The target is a bacterial carboxymuconolactone decarboxylase-like domain-containing protein.

Target sequence: MDDLHEIFTVFKKDFPEIYQGHEALGKKIHEEGGPLPEKVRWLVKLAVSGACRHALALETHIVKARKAGATEAEIKHTLLLIIQTAGFPTFMEAYSTYKRMT

Starting nanobody, numbered sequentially along the chain: EVQLVESGGGVVQPGGSLRLSCAASGFTIREYYLYWYRQAAGIERELIASIYISGRTKYVDSVKGRFTISRDNSENTMYLQMNSLRAEDTGLYYCAALDADPSDFGQYTLYWGQGTLVTVSS

The predicted pose of the binder on its target:
């Protein structure tokens, strides 16, 4: 079975110090990278993951946006912003993922 | 204090069926990636079924068509329906929940249940 989360576990086992460095970088970006409030960071990240067609990341980013106080209207608007930059088919794929989570 | 508790394991004859349950507390199962693993004696745990946050499912080839993963959000419980059981399905069955984003700063936690034993024998 080919599962992205399973291969991530293998990555952590194979490259523990690289994983630790990756984790530390992520914390610095979120905590020290600038003034964006948590809700805005997760809305930006879900737009990025949707535009990059990373469906599993998009699912997680939607959950984290909701936990950070994003409304369904804010999430839908964020997804609509994909259309003009990354294309309508890319938006439709992201929106399909969103609708499965509604 | 995330907790996962498996139940429903037991002894069954080849060709039989079992339904495993994984009751979750401390989190909302719809918000996590959910998995079933199994472990036969002397072998590493094997991922056998996944249900994603979106509801998409995946299975390892050896159980595809025989096992069905599902979740019930009102009971905060994940299930594994196991049909047409075979001797090689014998083992400890674990549920797991993943709070993670591999595309994020790498923070993730995999929570495990304690396991429930399935024995397929005549």
């Amino acid at each position: 079975m080919d599962d992205l989360h399973e291969i991530f576990t293998v990555f952590k086992k194979d490259f523990p110090e690289i994983y630790q460095g990756h984790e530390a970088l992520g914390k610095k970006i979120h905590e020290e990278g600038g003034p964006l409030p948590e809700k805005v960071r997760w809305l930006v990240k879900l737009a990025v993951s949707g535009a990059c067609r990373h469906a599993l990341a998009l699912e997680t980013h939607i959950v984290k946006a909701r936990k950070a106080g994003a409304t369904e209207a804010e999430i839908k608007h964020t997804l609509l912003l994909i259309i003009q930059t990354a294309g309508f088919p890319t938006f439709m794929e992201a929106y399909s993922t969103y609708k499965r989570m509604t | 204090e995330v907790q996962l508790v498996e139940s429903g394991g037991g002894v069954v004859q080849p060709g039989g069926s079992l339904r495993l349950s994984c009751a979750a507390s401390g989190f909302t199962i719809r918000e996590y990636y959910l998995y079933w693993y199994r472990q036969a004696a002397g072998i590493e745990r094997e991922l056998i079924a996944s249900i994603y946050i979106s509801g998409r499912t995946k299975y390892v080839d050896s159980v595809k068509g025989r096992f069905t993963i599902s979740r019930d959000n009102s009971e905060n419980t994940m299930y594994l329906q196991m049909n047409s059981l075979r001797a090689e399905d014998t083992g400890l069955y674990y549920c797991a929940a993943l709070d993670a984003d591999p595309s994020d700063f790498g923070q993730y936690t995999l929570y495990w249940g304690q396991g429930t034993l399935v024995t397929v024998s005549s």

All structures and effects here come from computation, not from experiment.

## Mutant 1: E31F

The thing to know about E31F is that it is predicted to weaken the interaction with the target. In the binder's CDR1, E31 rests against target V63 and forms a salt bridge with K67. Phenylalanine cannot pair with that charge, a plausible cost, though the mutant's placement is too uncertain to read its contacts. The starting design remains the template, the best design so far.

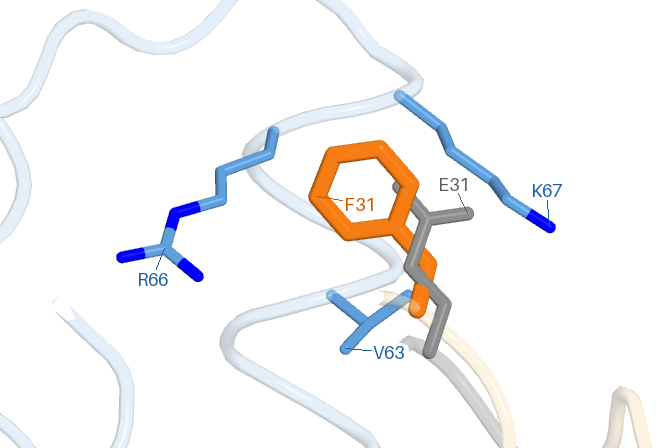
E31F near target V63, R66 and K67, with the old side chain in gray, the new one in orange and target residues in blue. Here and below, any dashes link polar atoms that lie close in one sampled model; some don't hold up in repeat predictions, and the text doesn't count them.

## Mutant 2: R30S

In the R30S variant, the binder's modelled hold on the target is about the same. R30, in CDR1, hydrogen bonds to the backbone of target T102, while the shorter serine finds no lasting partner. Binder Y52 also loses its bond to target D3, so both links look dispensable here.

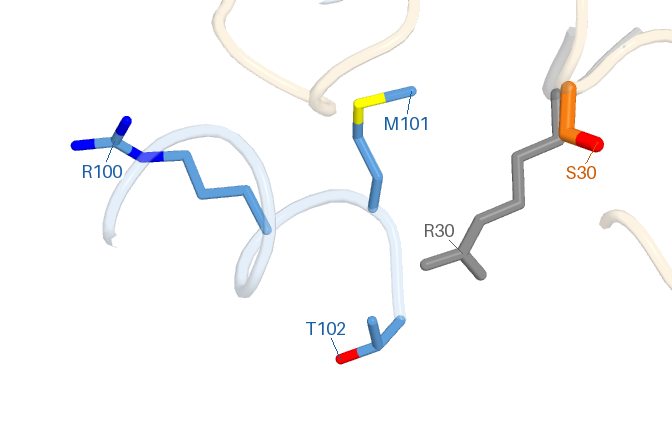
R30S beside target R100, M101 and T102.

## Mutant 3: Y33F

Once Y33F is in the sequence, affinity is expected to be higher. This CDR1 tyrosine lies against target L56 and hydrogen bonds to its backbone and to T60. Phenylalanine gives up those bonds but keeps the L56 contact and adds E59, while binder S54 parts from target R100. Perhaps the hydroxyl's bonds do not repay the cost of taking it out of water. This mutant becomes the template.

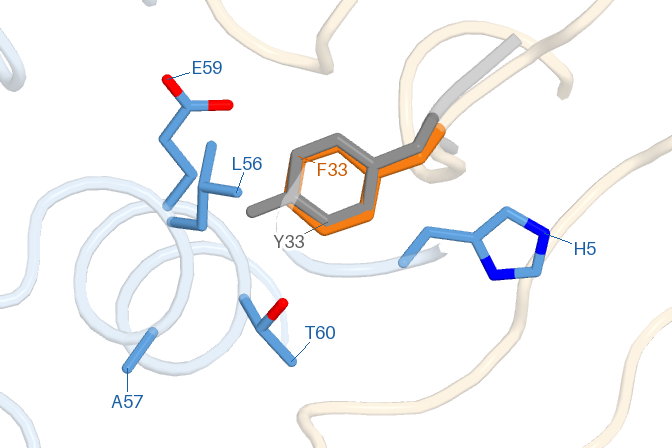
Y33F among target L56, A57, E59 and T60.

## Mutant 4: L98S

The way I read the prediction, L98S is a non-event for binding. The CDR3 leucine touches target H5, whereas serine has no consistent contact. Shifts elsewhere may compensate: binder R56 bonds to target T97, and binder D101 exchanges its bond to target H61 for contacts with L56 and T60.

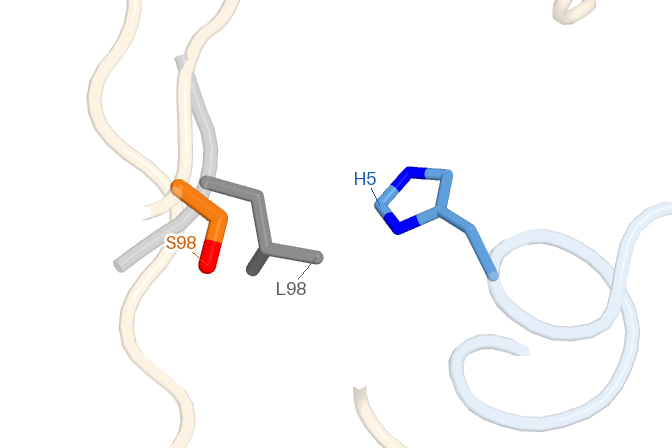
L98S next to target H5.

## Mutant 5: P102W

As far as predicted binding goes, P102W is neutral. Proline in CDR3 meets target F8, and the larger tryptophan reaches L56 as well. Meanwhile, the salt bridge to target K64 passes from binder D99 to D101, which loses its bond to target H61. The added bulk seems to reshuffle contacts without a net benefit.

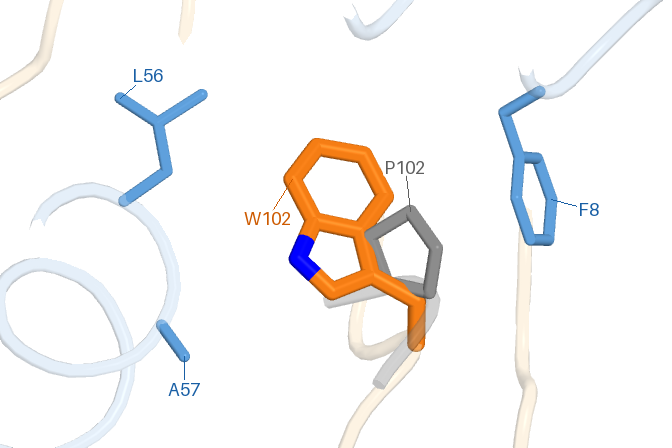
P102W with target F8, L56 and A57.

## Mutant 6: D99L

The thing to know about D99L is that it leaves the computed interaction essentially alone. CDR3 loses a salt bridge to target K64, and the leucine only grazes T60. New contacts, from binder P102 to target L4 and binder Y108 to target K12, may make up the difference.

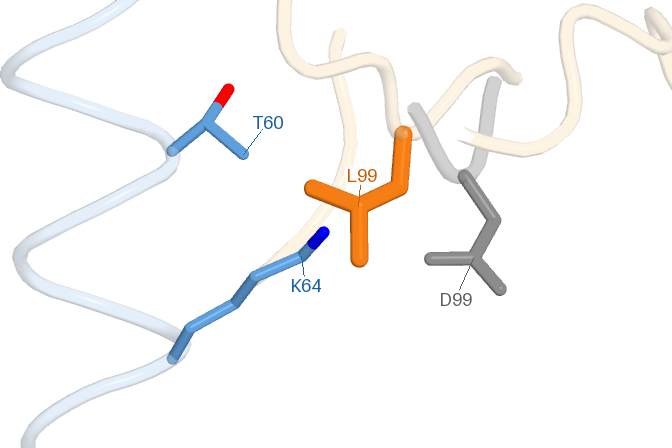
D99L near target T60 and K64.

## Mutant 7: S54D

In the S54D variant, the predicted hold on the target is unchanged. This CDR2 serine hydrogen bonds to target E59 through both backbone and side chain. Aspartate keeps the backbone bond and gains a salt bridge with target R100, but brings a negative charge close to E59. Attraction and repulsion may roughly cancel.

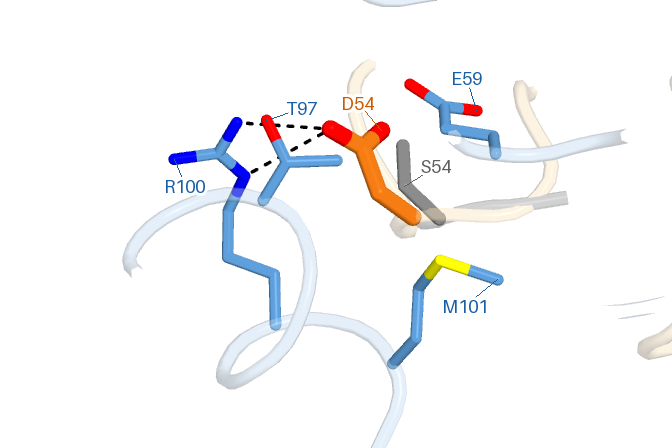
S54D with target E59, T97, R100 and M101.

## Mutant 8: I53E

Once I53E is in the sequence, predicted affinity is far lower. In CDR2, I53 nestles against target E59 and V63, and its backbone bonds to E59. The mutant yields no reliable bound structure, but a likely problem is the exchange of a hydrophobic side chain for an acid right beside the target's own acid.

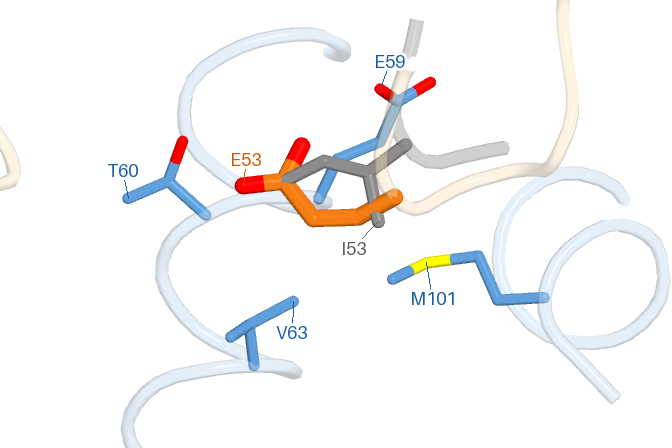
I53E beside target E59, T60, V63 and M101.

## Mutant 9: Y59L

The way I see the modelling, Y59L makes little difference to binding. The CDR2 tyrosine only brushes target M1, and leucine keeps no regular contact. Neighbouring binder K58 lets go of target M1 and D2 at no apparent cost. The template still carries Y33F alone.

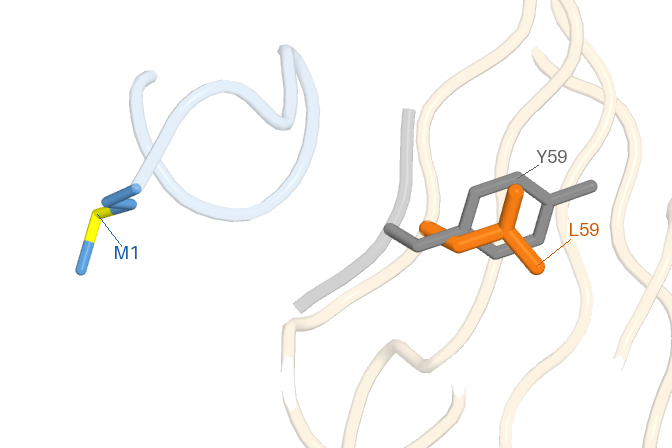
Y59L near target M1.

## Mutant 10: G106W

As far as binding the target goes, G106W is predicted to be beneficial. Glycine, with no side chain, leaves this part of CDR3 just skimming target Y19, H22 and E23. Tryptophan spreads its ring along the target helix, over E23, G26, K27 and H30. Covering that surface probably explains the gain, perhaps helped by a new bond from binder Y35 to target D3. The template is now Y33F+G106W.

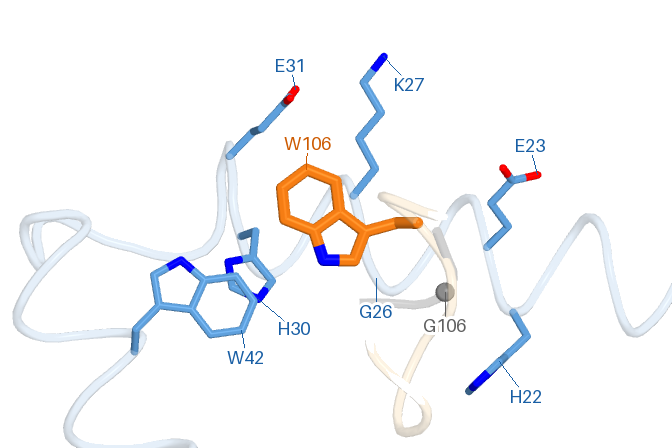
G106W with target residues including E23, G26, K27 and H30.

## Mutant 11: D104H

The thing to know about D104H is that it weakens the modelled interaction. D104 in CDR3 sits against target G26 and forms a salt bridge with K45. Histidine retains only a hydrogen bond to K45, which suggests that the negative charge is worth more here than polarity alone.

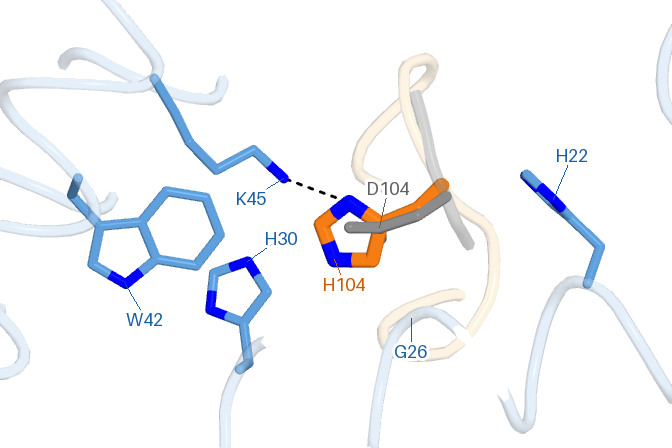
D104H among target H22, G26, H30, W42 and K45.

## Mutant 12: Y32N

In the Y32N variant, the binder's computed grip is much the same. The CDR1 tyrosine makes only glancing contact with target K67, and asparagine makes none that persists. There seems to be little to lose at this position.

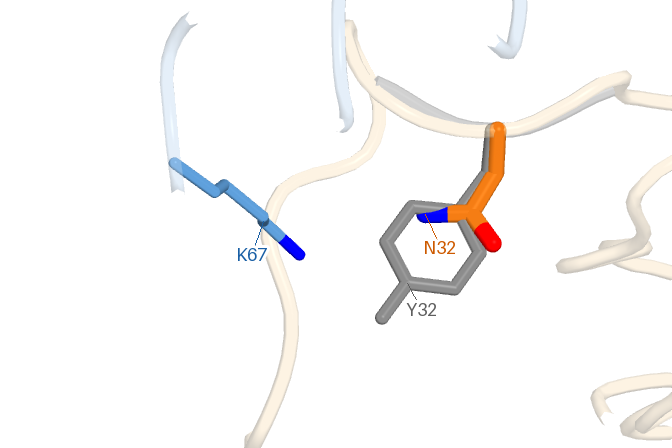
Y32N near target K67.

## Mutant 13: Y59L with W106 present

Once Y59L is added to Y33F+G106W, expected affinity is lower. The faint contact with target M1 disappears as before, but now binder F33, S103 and D104 also lose contacts with target L4, H22 and G26, respectively. The local change does not explain the drop, though these distant shifts might. A replacement that is neutral in one template can be costly in another.

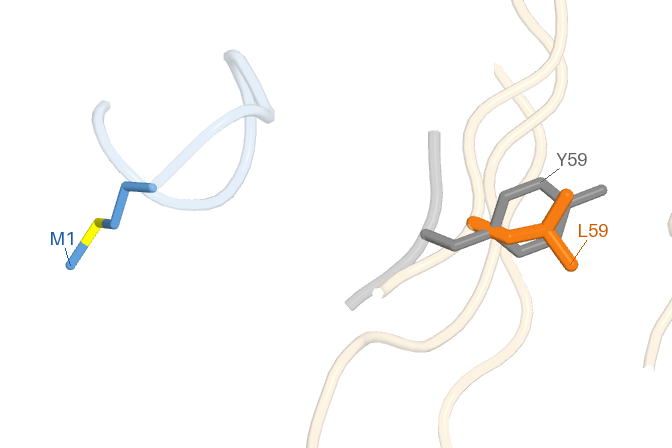
Y59L and target M1.

## Mutant 14: F105K

The way I read the prediction, F105K is a loss for binding. In CDR3, F105 leans on target F8, ring against ring. Lysine gives this up and merely skirts target K64, while binder P102 loses touch with target A57. A flexible, charged side chain is probably a poor substitute on this hydrophobic patch.

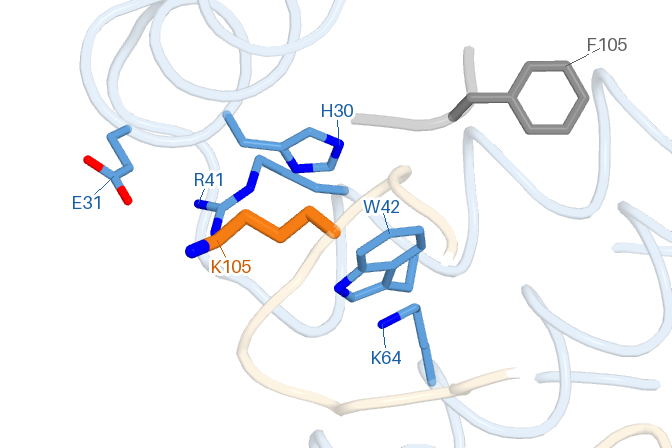
F105K, with the old binder overlaid on the new pose, alongside target H30, E31, R41, W42 and K64.

## Mutant 15: L110I

As far as modelled binding goes, L110I is beneficial. Both side chains contact target H5 from CDR3, so the immediate partner does not explain the gain. Isoleucine branches closer to the backbone and may seat the binder differently: framework W112 now meets target H5, and binder F33 regains target E59, although contacts with target H22 and G26 are lost at binder S103 and D104. L110I joins the template.

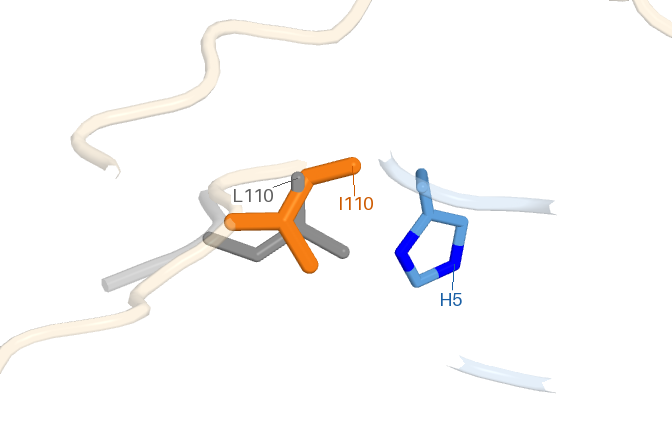
L110I beside target H5.

## Mutant 16: P102I

The thing to know about P102I is that it is expected to weaken the interaction. In this template, the CDR3 proline fits among target L4, L56, A57 and T60. Isoleucine adds a backbone hydrogen bond to T60 but loses L4, as does binder F33. Since tryptophan is tolerated in an earlier template, the cost may reflect local fit more than a strict need for proline.

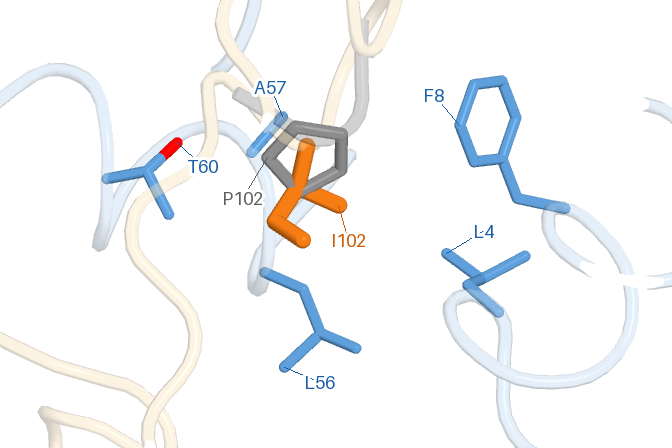
P102I among target L4, F8, L56, A57 and T60.

## Mutant 17: D101S

In the D101S variant, the predicted hold on the target is much weaker. D101 in CDR3 forms a salt bridge with target K45 and a hydrogen bond with H61. Serine loses both, instead touching target A57 and bonding to T60 through its backbone. Binder D104 picks up a bond to H61 without rescuing the mutant, pointing to the missing charge as a likely cause.

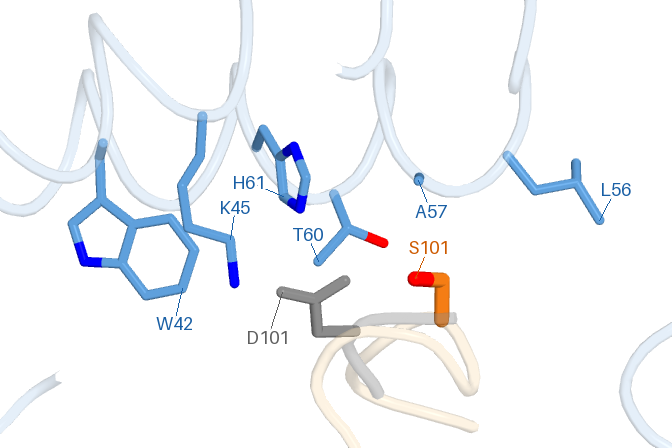
D101S with target residues including K45, A57, T60 and H61.

## Mutant 18: W106Y

Once W106Y is in the sequence, computed affinity is about unchanged. The CDR3 tryptophan covers target G26, K27, H30 and E31. Tyrosine trades G26 for W42 and adds a hydrogen bond to target E31. Either aromatic ring seems able to do the job, and the template keeps tryptophan.

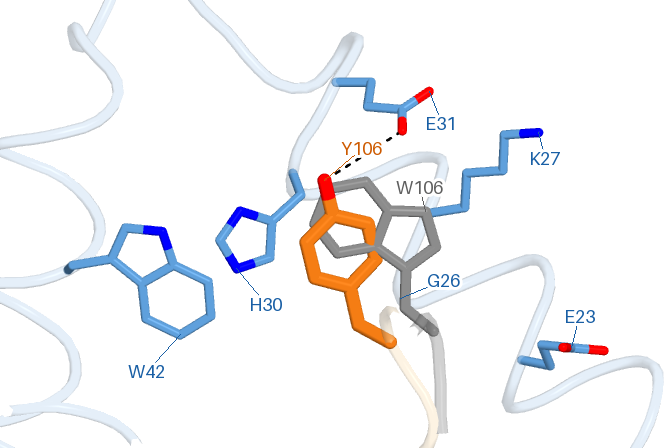
W106Y alongside target G26, K27, H30, E31 and W42.

## Mutant 19: I53D

The way I see it, I53D is a large predicted loss for binding. Aspartate still touches target V63 and M101 from CDR2, but it puts a negative charge beside target E59, and the backbone bonds from binder positions 53 and 54 to E59 both disappear. Together with I53E, this suggests that an acid here repels E59 and disturbs the loop's fit.

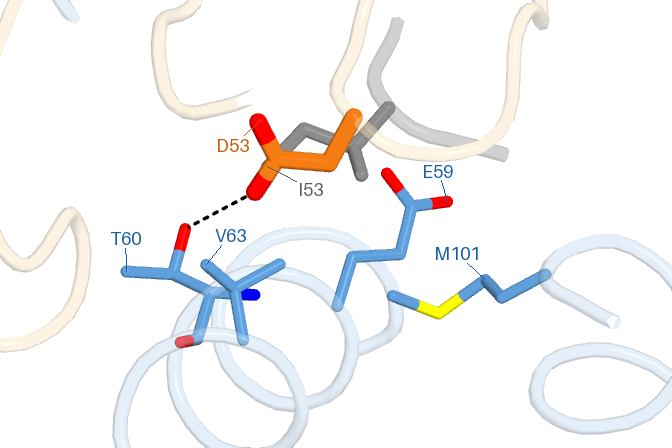
I53D beside target E59, T60, V63 and M101.

## What the predictions favor

The best design in the series is Y33F+G106W+L110I. It is predicted to bind far better than the start, and its interface is modelled with confidence.

Its sequence: EVQLVESGGGVVQPGGSLRLSCAASGFTIREYFLYWYRQAAGIERELIASIYISGRTKYVDSVKGRFTISRDNSENTMYLQMNSLRAEDTGLYYCAALDADPSDFWQYTIYWGQGTLVTVSS

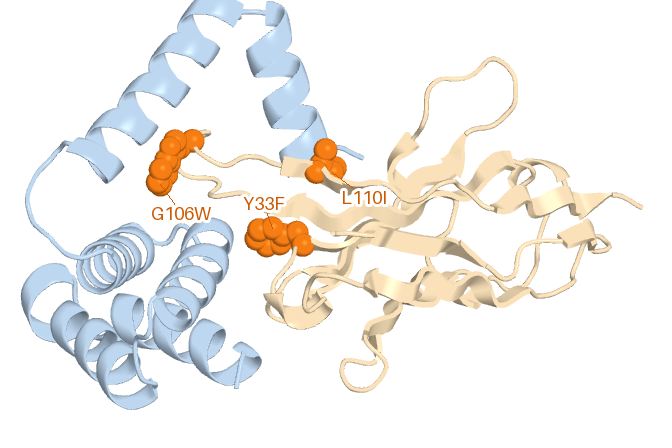
The whole final complex, with the target in pale blue, the binder in pale orange and the side chains of Y33F+G106W+L110I as orange spheres.

The predictions favor hydrophobic side chains laid against the target's helices. That means phenylalanine over tyrosine at binder position 33, beside target L56, and isoleucine at 53, against target E59, V63 and M101. In CDR3, it means P102 near target L4 and L56, F105 on the aromatic patch around target F8, tryptophan or tyrosine at 106 along target K27 and H30, and isoleucine at 110 by target H5.

They also favor acids facing particular target lysines: above all binder D101 at K45, then D104 at the same lysine, and probably binder E31 at K67. Binder positions 30, 32, 54, 98 and 99 each tolerate the replacement tried, so not every salt bridge or hydrogen bond carries weight.

The clearest things to avoid are an acid at binder position 53 and the loss of the acid at 101. The predictions also disfavor lysine at 105, isoleucine at 102 and, once W106 is present, leucine at 59.